The target is the DUF2764 domain-containing protein from Bacteroidota.

Target sequence: MRNYHYIISGLPDIALDFENTGFDLESLFAHISDMSTPEDIRCIEWLFFGLKEENLNNHFYRAARKMPNKFIREYFTTDLEIRNIQAAYLARKSSQDPSDFVIGSGEFTDSLKNSKAADMGITHLSELSAPVLKILENENILEREQLLDLLRWERANEICTFSYFDINVILSFLLKASIVKRWAKLDRKRGAVIFKKFVDEVKGSFNMDNKN

Starting binder, a 93-residue minibinder: SKEIEELLEELEEEQGEIIERLDLDDEDMEILEKIAKTLLRKIYKAAKEGDEEGVKKEVKRLEEVFIFIYDLKRIMSIKRFEKSLKKIEKEVR

Predicted structure:
């Protein structure tokens, strides 16, 4: 495995607190790619491909599980587990059949699809089950999603426990940077502007009703 | 009054983030707009009638509907989501 000490020493420090959002992920990726082997560039491409929700399906997760790279295999195994618990929980909450939304096969997914227990029968099948189920009880959807991303952040650290200067440290950094960018507030609040427009239009119609 | 303005300010921040994360196309956004305005009209009607509990109830209803729409987007195909969104619009009327 190639040693990337020079690249890793130059990476900015990041934290999930939205204060260090001034980095340019595209420029960082270009710099890393210039100094990486073709095999390691493919791992980075796999990571970014899997960070786009539209690319996630059974074929993707099966292929990721077969990758030689430890970070890609283990991270996307955790990612799928989190998504499957979330999908099954939300499907049941919405009176939908969990079987239509859960990806993969095995004892864990069979329990998600078929169990009538309140915990979907998964608490004893994975260490992630209890934390994820507790998070999903949170009625604040944005907090819920942020807490699930914190589990992903912590998993990246765990995968890299004995990694110091290899591609896995770089992959961990890139995942964390993507999470920070996802949650960073930009200088625009387009959704808030849109909702305020709805409010103002409705408010205006009530004010017009009060004239004469 | 001042109390309804504070509630609406909280809604703008929270529901604005949901709208941003939904990232809907123009057609679905038009339906969401109809849903939002229908629920907002119920809030303002309750406020005009001096129904303080009705205002709180309708604000909570709006919050719950937006959470439900987001959850459906996460688990449904595009076609099923659009059908459900249209059903929600009719139900909030």

Every structure and every binding outcome described here was computed, and none was measured at the bench.

## Round 1: Arg21 and Glu33

The substitutions were p.Arg21Tyr and p.Glu33Asp. Arg21, on the binder's first helix, hydrogen-bonded to the backbone of the target's Arg182 and lay against Trp183. Glu33, on the second helix, rested on the target's Phe198, with the like-charged Glu201 nearby.

Following p.Arg21Tyr and p.Glu33Asp, predicted binding to the target was greatly reduced, and the starting design remained the template. The model gave no reliable placement for either new side chain, so there were no contacts to explain the drop. Tyrosine lacks arginine's positive charge, which may have mattered, but the two changes were never separated.

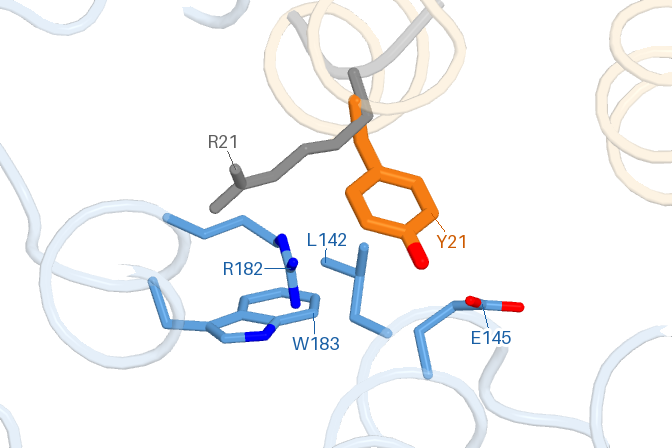
p.Arg21Tyr laid onto the earlier design's pose, with the old side chain in gray, the new one in orange and the target's Leu142, Glu145, Arg182 and Trp183 in blue. The close-ups each come from a single predicted structure, whose polar contacts are dashed; the text goes by what most predictions agree on, which may be fewer bonds.

## Round 2: Gln15

The substitution was p.Gln15Ala. Gln15, on the first helix, sat against the target's Phe195.

p.Gln15Ala, when placed in the template, favorably shifted predicted binding to the target, and it was carried forward. Ala15 still met Phe195. Elsewhere, Arg21 gave up its hydrogen bond to the backbone of Arg182 and moved against Leu186, while the binder's Asp71 gained a salt bridge with Lys93. A likely reason for the gain is that a small apolar side chain suits the aromatic Phe195 better than a polar amide does.

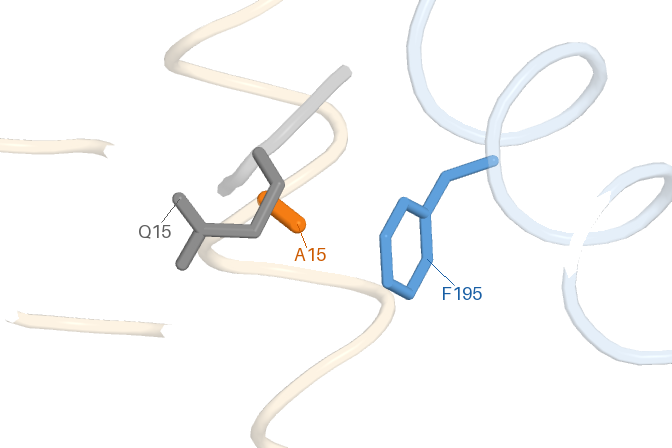
p.Gln15Ala beside the target's Phe195.

## Round 3: Glu20 and Arg74

The substitutions were p.Glu20Ala and p.Arg74Gln. Glu20, on the first helix, hydrogen-bonded to the backbone of the target's Asp187 and Gly191 and lay against Asp187 and Arg188. Arg74, on the third helix, formed salt bridges with Glu53 and Glu145 but was also close to the like-charged Arg83.

The predicted affinity of the p.Glu20Ala, p.Arg74Gln variant, set against the template, came out ahead, and both substitutions were carried forward. Ala20 had only slight contact with the target, and Gln74 rested on Leu90. The binder's Glu12 gained a salt bridge with Lys196, and its Tyr70 a hydrogen bond to Glu145. Each change removed a charge that had a like charge nearby, which may have outweighed the lost polar contacts. How much each contributed is unknown.

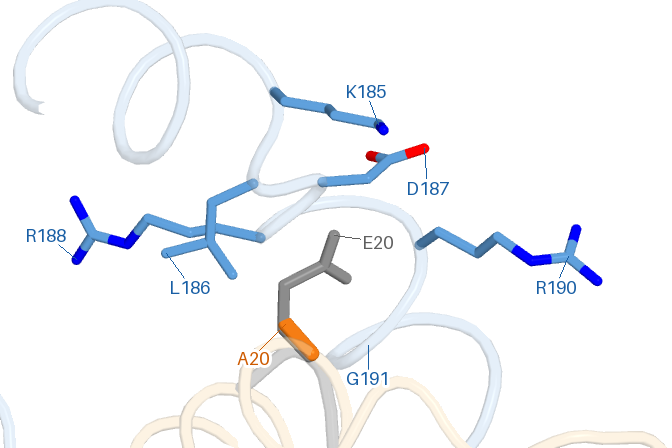
p.Glu20Ala near the target's Leu186, Asp187, Arg188 and Gly191.

## Round 4: Lys48 and Phe68

The substitutions were p.Lys48Asn and p.Phe68Ile. Lys48, on the second helix, lay along the target's Phe206. Phe68, on the third, touched Ser94.

With p.Lys48Asn and p.Phe68Ile in place, predicted binding stayed level, and the template was kept. Asn48 remained against Phe206, while Ile68 had no lasting contact with the target. Glu12 also lost its salt bridge with Lys196. The simplest reading is that Phe68's contact with the small, polar Ser94 had been worth little in this template.

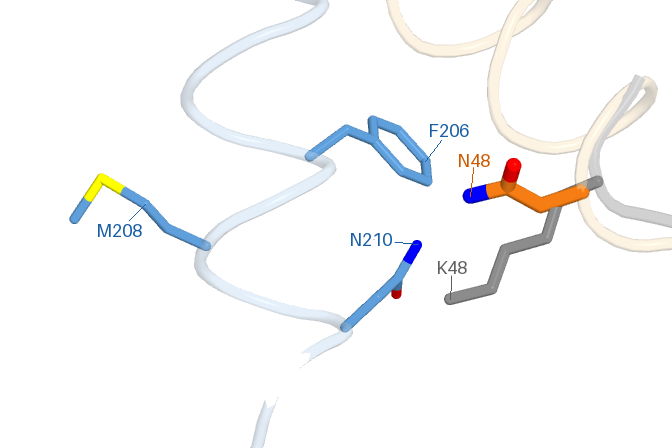
p.Lys48Asn near the target's Phe206, Met208 and Asn210.

## Round 5: Glu17

The substitution was p.Glu17Asn. Glu17, on the first helix, lay against the target's Arg188 and formed a salt bridge with it.

Following p.Glu17Asn, predicted binding to the target was essentially unaltered, so the template did not change. Asn17 hydrogen-bonded to Arg188 and also reached Leu142, while Arg21 moved off Trp183. Asparagine is uncharged but still polar, so its hydrogen bond probably made up for much of the lost salt bridge.

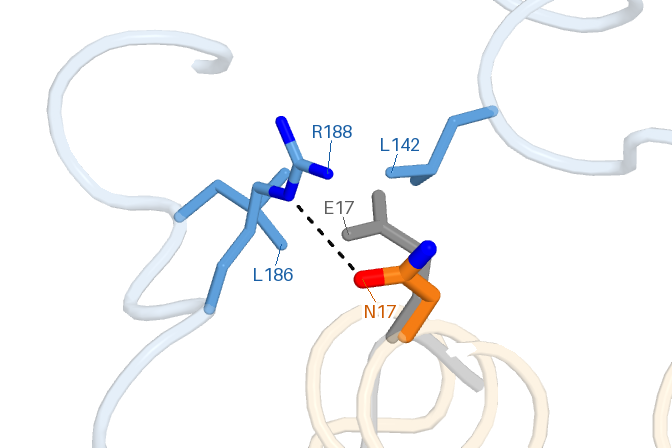
p.Glu17Asn near the target's Leu142, Leu186 and Arg188.

## Round 6: Glu64 and Asp71

The substitutions were p.Glu64Lys and p.Asp71Leu, both on the third helix. Glu64 had no lasting contact with the target. Asp71 touched Leu90 and formed salt bridges with Lys93 and Arg144.

p.Glu64Lys and p.Asp71Leu, when placed in the template, favorably shifted predicted binding to the target, and both were carried forward. Leu71 settled among Ala87, Leu90, Ala91 and Phe101, and Lys64 reached Ser94 and hydrogen-bonded to Ser95. On the first helix, Glu14 now met Ile141, and Glu17 turned from Arg188 to hydrogen-bond with Asn140 and the backbone of Ile141. Leucine probably suits this mostly apolar patch better than a charged aspartate, though Lys64 may have contributed too.

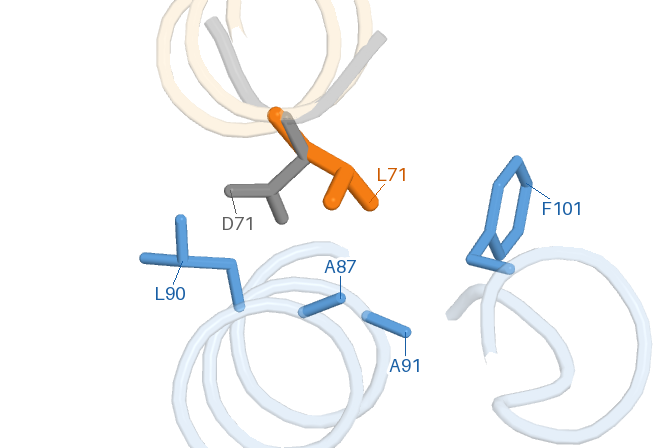
p.Asp71Leu, with the old binder laid onto the new pose, near the target's Ala87, Leu90, Ala91 and Phe101.

## Round 7: Lys48

The substitution was p.Lys48Glu. In the new template, Lys48 touched the target's Phe206 and Asn210 and hydrogen-bonded to Asn210.

The predicted affinity of the p.Lys48Glu variant, set against the template, came out about even, and the template stood. Glu48 kept its place against Phe206 but lost Asn210. That hydrogen bond therefore seems to have added little, and the position appears to tolerate either charge.

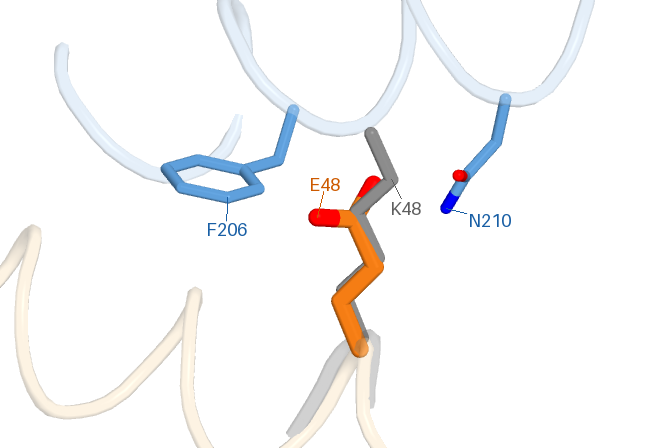
p.Lys48Glu near the target's Phe206 and Asn210.

## Round 8: Leu71 and Leu72

The substitutions were p.Leu71Tyr and p.Leu72Ile. Leu71 filled the patch formed by the target's Ala87, Leu90, Ala91 and Phe101. Its neighbor Leu72 made only light contact with Phe101.

With p.Leu71Tyr and p.Leu72Ile in place, predicted binding fell sharply, and the template was kept. Tyr71 touched Leu90, Lys93 and Ser94 but lost both alanines and Phe101. Ile72 only grazed Ser94. On the first helix, Glu14 left Ile141, and Glu17 lost its hydrogen bonds to Asn140 and the Ile141 backbone. Tyrosine, larger than leucine and partly polar, may have been a poor match for the patch, though the pair was not tested apart.

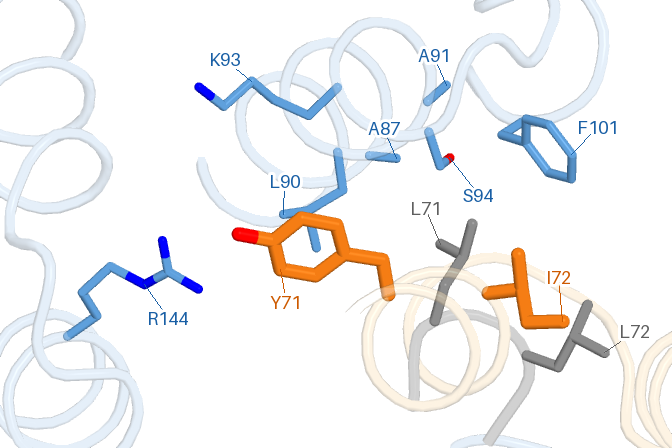
p.Leu71Tyr and p.Leu72Ile near the target's Ala87, Leu90, Ala91, Lys93, Ser94, Phe101 and Arg144.

## Round 9: Ala36 and Tyr44

The substitutions were p.Ala36Asn and p.Tyr44His, both on the second helix. Ala36 lay against the target's Phe198, and Tyr44 against Val202, Lys203 and Phe206.

Following p.Ala36Asn and p.Tyr44His, predicted binding to the target was greatly reduced, and the template did not change. Both new side chains kept the same target neighbors, although the binder's Lys37 came away from Phe198. The contacts alone do not account for so large a drop. One possibility is that the added polarity was costly against an apolar surface.

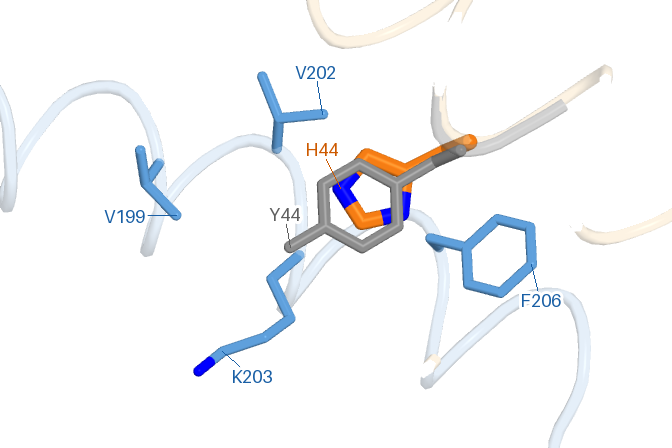
p.Tyr44His near the target's Val199, Val202, Lys203 and Phe206.

## Round 10: Ala15 and Arg41

The substitutions were p.Ala15Leu and p.Arg41Gln. Ala15 met the target's Phe195, and Arg41, on the second helix, lay against Val202.

p.Ala15Leu and p.Arg41Gln, when placed in the template, left predicted binding to the target about where it was, and neither was kept. Leu15 stayed on Phe195, and Gln41 touched both Val202 and Phe206. Meanwhile, the binder's Leu11 and Phe66 lost their contacts with Phe195. The larger leucine may simply have taken over apolar contact that those two had supplied.

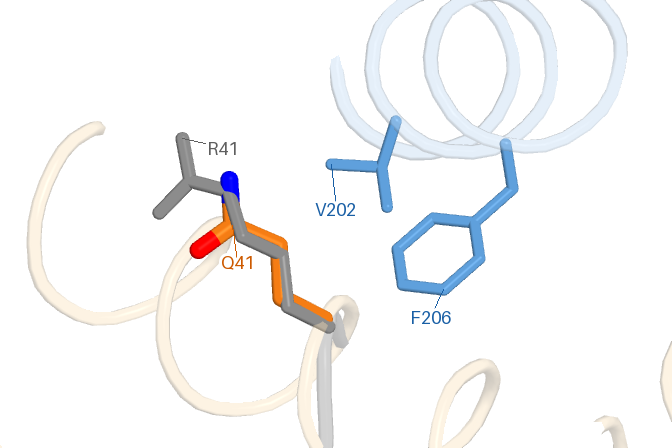
p.Arg41Gln near the target's Val202 and Phe206.

## Round 11: Arg41

The substitution was p.Arg41Tyr. Arg41 again started against the target's Val202.

The predicted affinity of the p.Arg41Tyr variant, set against the template, came out about even, and the template stood. Tyr41 reached Phe206 as well as Val202. The added aromatic contact brought no clear benefit, perhaps because it was offset by the loss of arginine's charge.

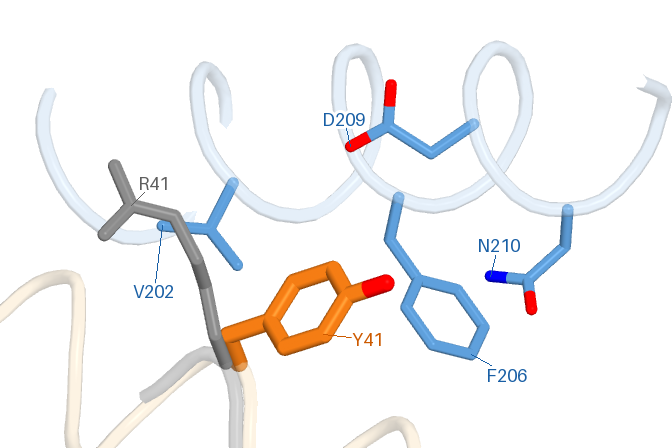
p.Arg41Tyr near the target's Val202, Phe206, Asp209 and Asn210.

## Round 12: Glu12

The substitution was p.Glu12Trp. Glu12, on the first helix, lay against the target's Phe195 and Lys196.

With p.Glu12Trp in place, predicted binding stayed about level, and the template was kept. Trp12 held on to Phe195 and exchanged Lys196 for Val199. More apolar contact may have been balanced by the loss of a negative charge beside the positive lysine.

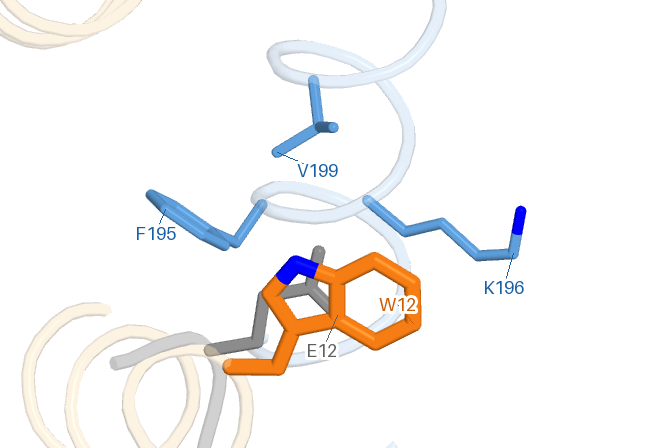
p.Glu12Trp near the target's Phe195, Lys196 and Val199.

## Round 13: Glu17 and Phe68

The substitutions were p.Glu17Ile and p.Phe68Ile. Glu17 hydrogen-bonded to the target's Asn140 and to the backbone of Ile141, and also touched Leu142. Phe68 now lay against Gln96 and Phe101.

Following p.Glu17Ile and p.Phe68Ile, predicted binding to the target was greatly reduced, and the template did not change. Ile17 touched Leu142 and Arg188, while Ile68 met Ser94 only lightly. Glu14 lost Ile141, and Lys64 lost both Ser94 and Ser95. Isoleucine's side chain cannot form hydrogen bonds, a plausible cost at position 17, but the loss of Phe68 may have weighed as much.

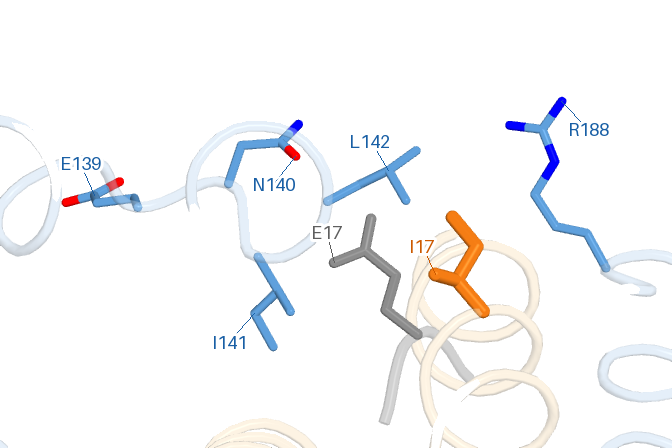
p.Glu17Ile near the target's Glu139, Asn140, Ile141, Leu142 and Arg188.

## Round 14: Ala15 and Leu40

The substitutions were p.Ala15Trp and p.Leu40Ala. Ala15 met the target's Phe195. Leu40, on the second helix, lay against Phe198, Val199 and Val202.

p.Ala15Trp and p.Leu40Ala, when placed in the template, strongly and unfavorably shifted predicted binding to the target, and neither was kept. The model could not place either new side chain reliably, so no contacts were available to explain the result. One change added much bulk and the other removed apolar bulk, and either could have upset the fit.

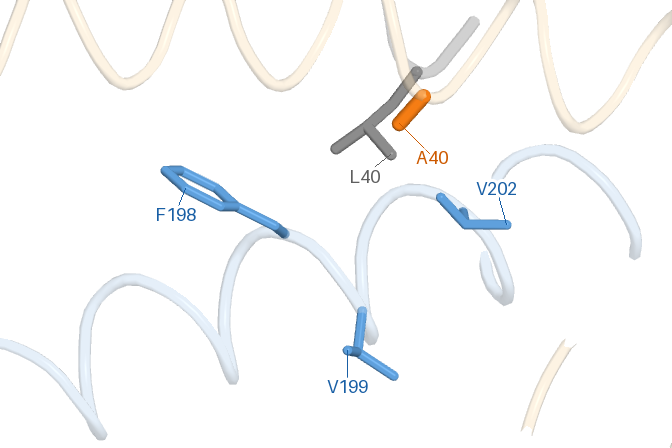
p.Leu40Ala near the target's Phe198, Val199 and Val202.

## Round 15: Glu17 and Ile75

The substitutions were p.Glu17Asp and p.Ile75Leu. Glu17 had its hydrogen bonds to the target's Asn140 and the Ile141 backbone, and Ile75, on the third helix, lay against Phe101.

The predicted affinity of the p.Glu17Asp, p.Ile75Leu variant, set against the template, came out about even, and the template stood. Asp17 formed a salt bridge with Arg188 and touched Leu142, and Leu75 met Arg83 and Phe101. The binder's Glu13 now hydrogen-bonded to Asn140 and formed its own salt bridge with Arg188. These new polar contacts probably compensated for those Glu17 had made.

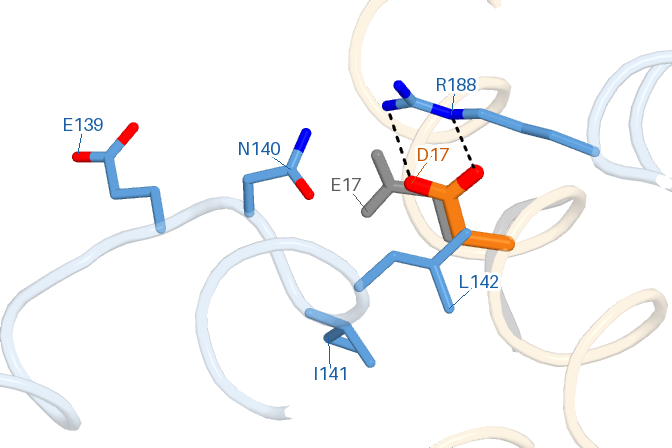
p.Glu17Asp near the target's Glu139, Asn140, Ile141, Leu142 and Arg188.

## Round 16: Leu71 and Ile78

The substitutions were p.Leu71Asp and p.Ile78Arg. Leu71 lay among the target's Ala87, Leu90, Ala91 and Phe101. Ile78, on the fourth helix, only brushed Glu54.

With p.Leu71Asp and p.Ile78Arg in place, predicted binding fell, and the template was kept. Asp71 regained salt bridges with Lys93 and Arg144 but kept only Leu90 from the apolar patch, and Arg78 made no lasting contact. Glu17 again lost its hydrogen bonds to Asn140 and the Ile141 backbone. The salt bridges probably did not repay the lost apolar contact.

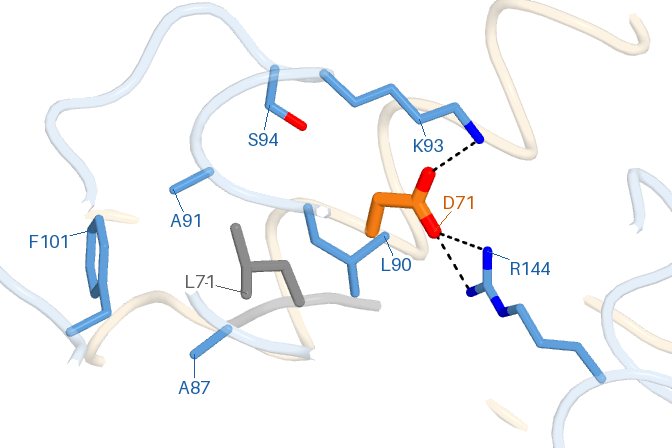
p.Leu71Asp near the target's Ala87, Leu90, Ala91, Lys93, Ser94, Phe101 and Arg144.

## Final design

The best design overall was the template set in round 6. It carried p.Gln15Ala, p.Glu20Ala, p.Glu64Lys, p.Asp71Leu and p.Arg74Gln, and was predicted to bind far better than the starting design.

Final binder sequence: SKEIEELLEELEEEAGEIIARLDLDDEDMEILEKIAKTLLRKIYKAAKEGDEEGVKKEVKRLEKVFIFIYLLKQIMSIKRFEKSLKKIEKEVR

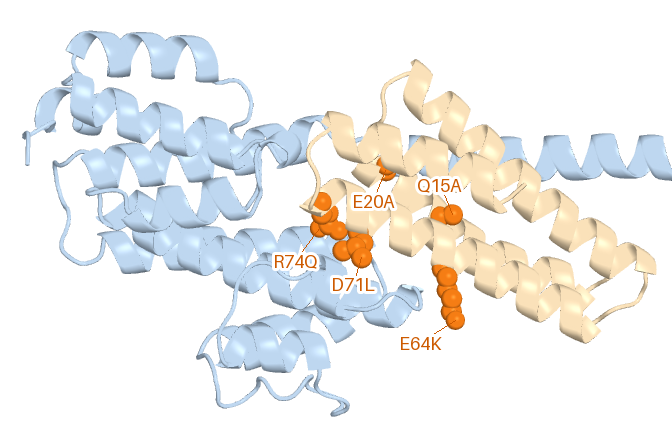
The whole final complex, with the target in pale blue, the binder in pale orange and the side chains that differ from the start as orange spheres.

## What this target wants from a binder

The predictions favor an apolar core flanked by polar contacts. On the first helix, position 15 faces the target's Phe195 and favors a small or medium apolar side chain: alanine improved on glutamine, and leucine did about as well in a paired test. Tryptophan there is a risk, though it was tried only alongside the loss of Leu40.

On the third helix, position 71 favors leucine against Ala87, Leu90, Ala91 and Phe101. Aspartate and tyrosine both came with losses, each alongside a second change.

Position 17 favors a polar side chain near Asn140, Ile141 and Arg188. Glutamate, asparagine and aspartate were all tolerated, while isoleucine came with a large loss shared with p.Phe68Ile.

On the second helix, the predictions favor keeping Ala36, Leu40 and Tyr44 against the target's apolar side chains, although none was tested alone. Positions 12, 41 and 48 look permissive and offer less to gain. Salt bridges are worth keeping where they fit, but the predictions advise against buying them at the expense of the apolar patch.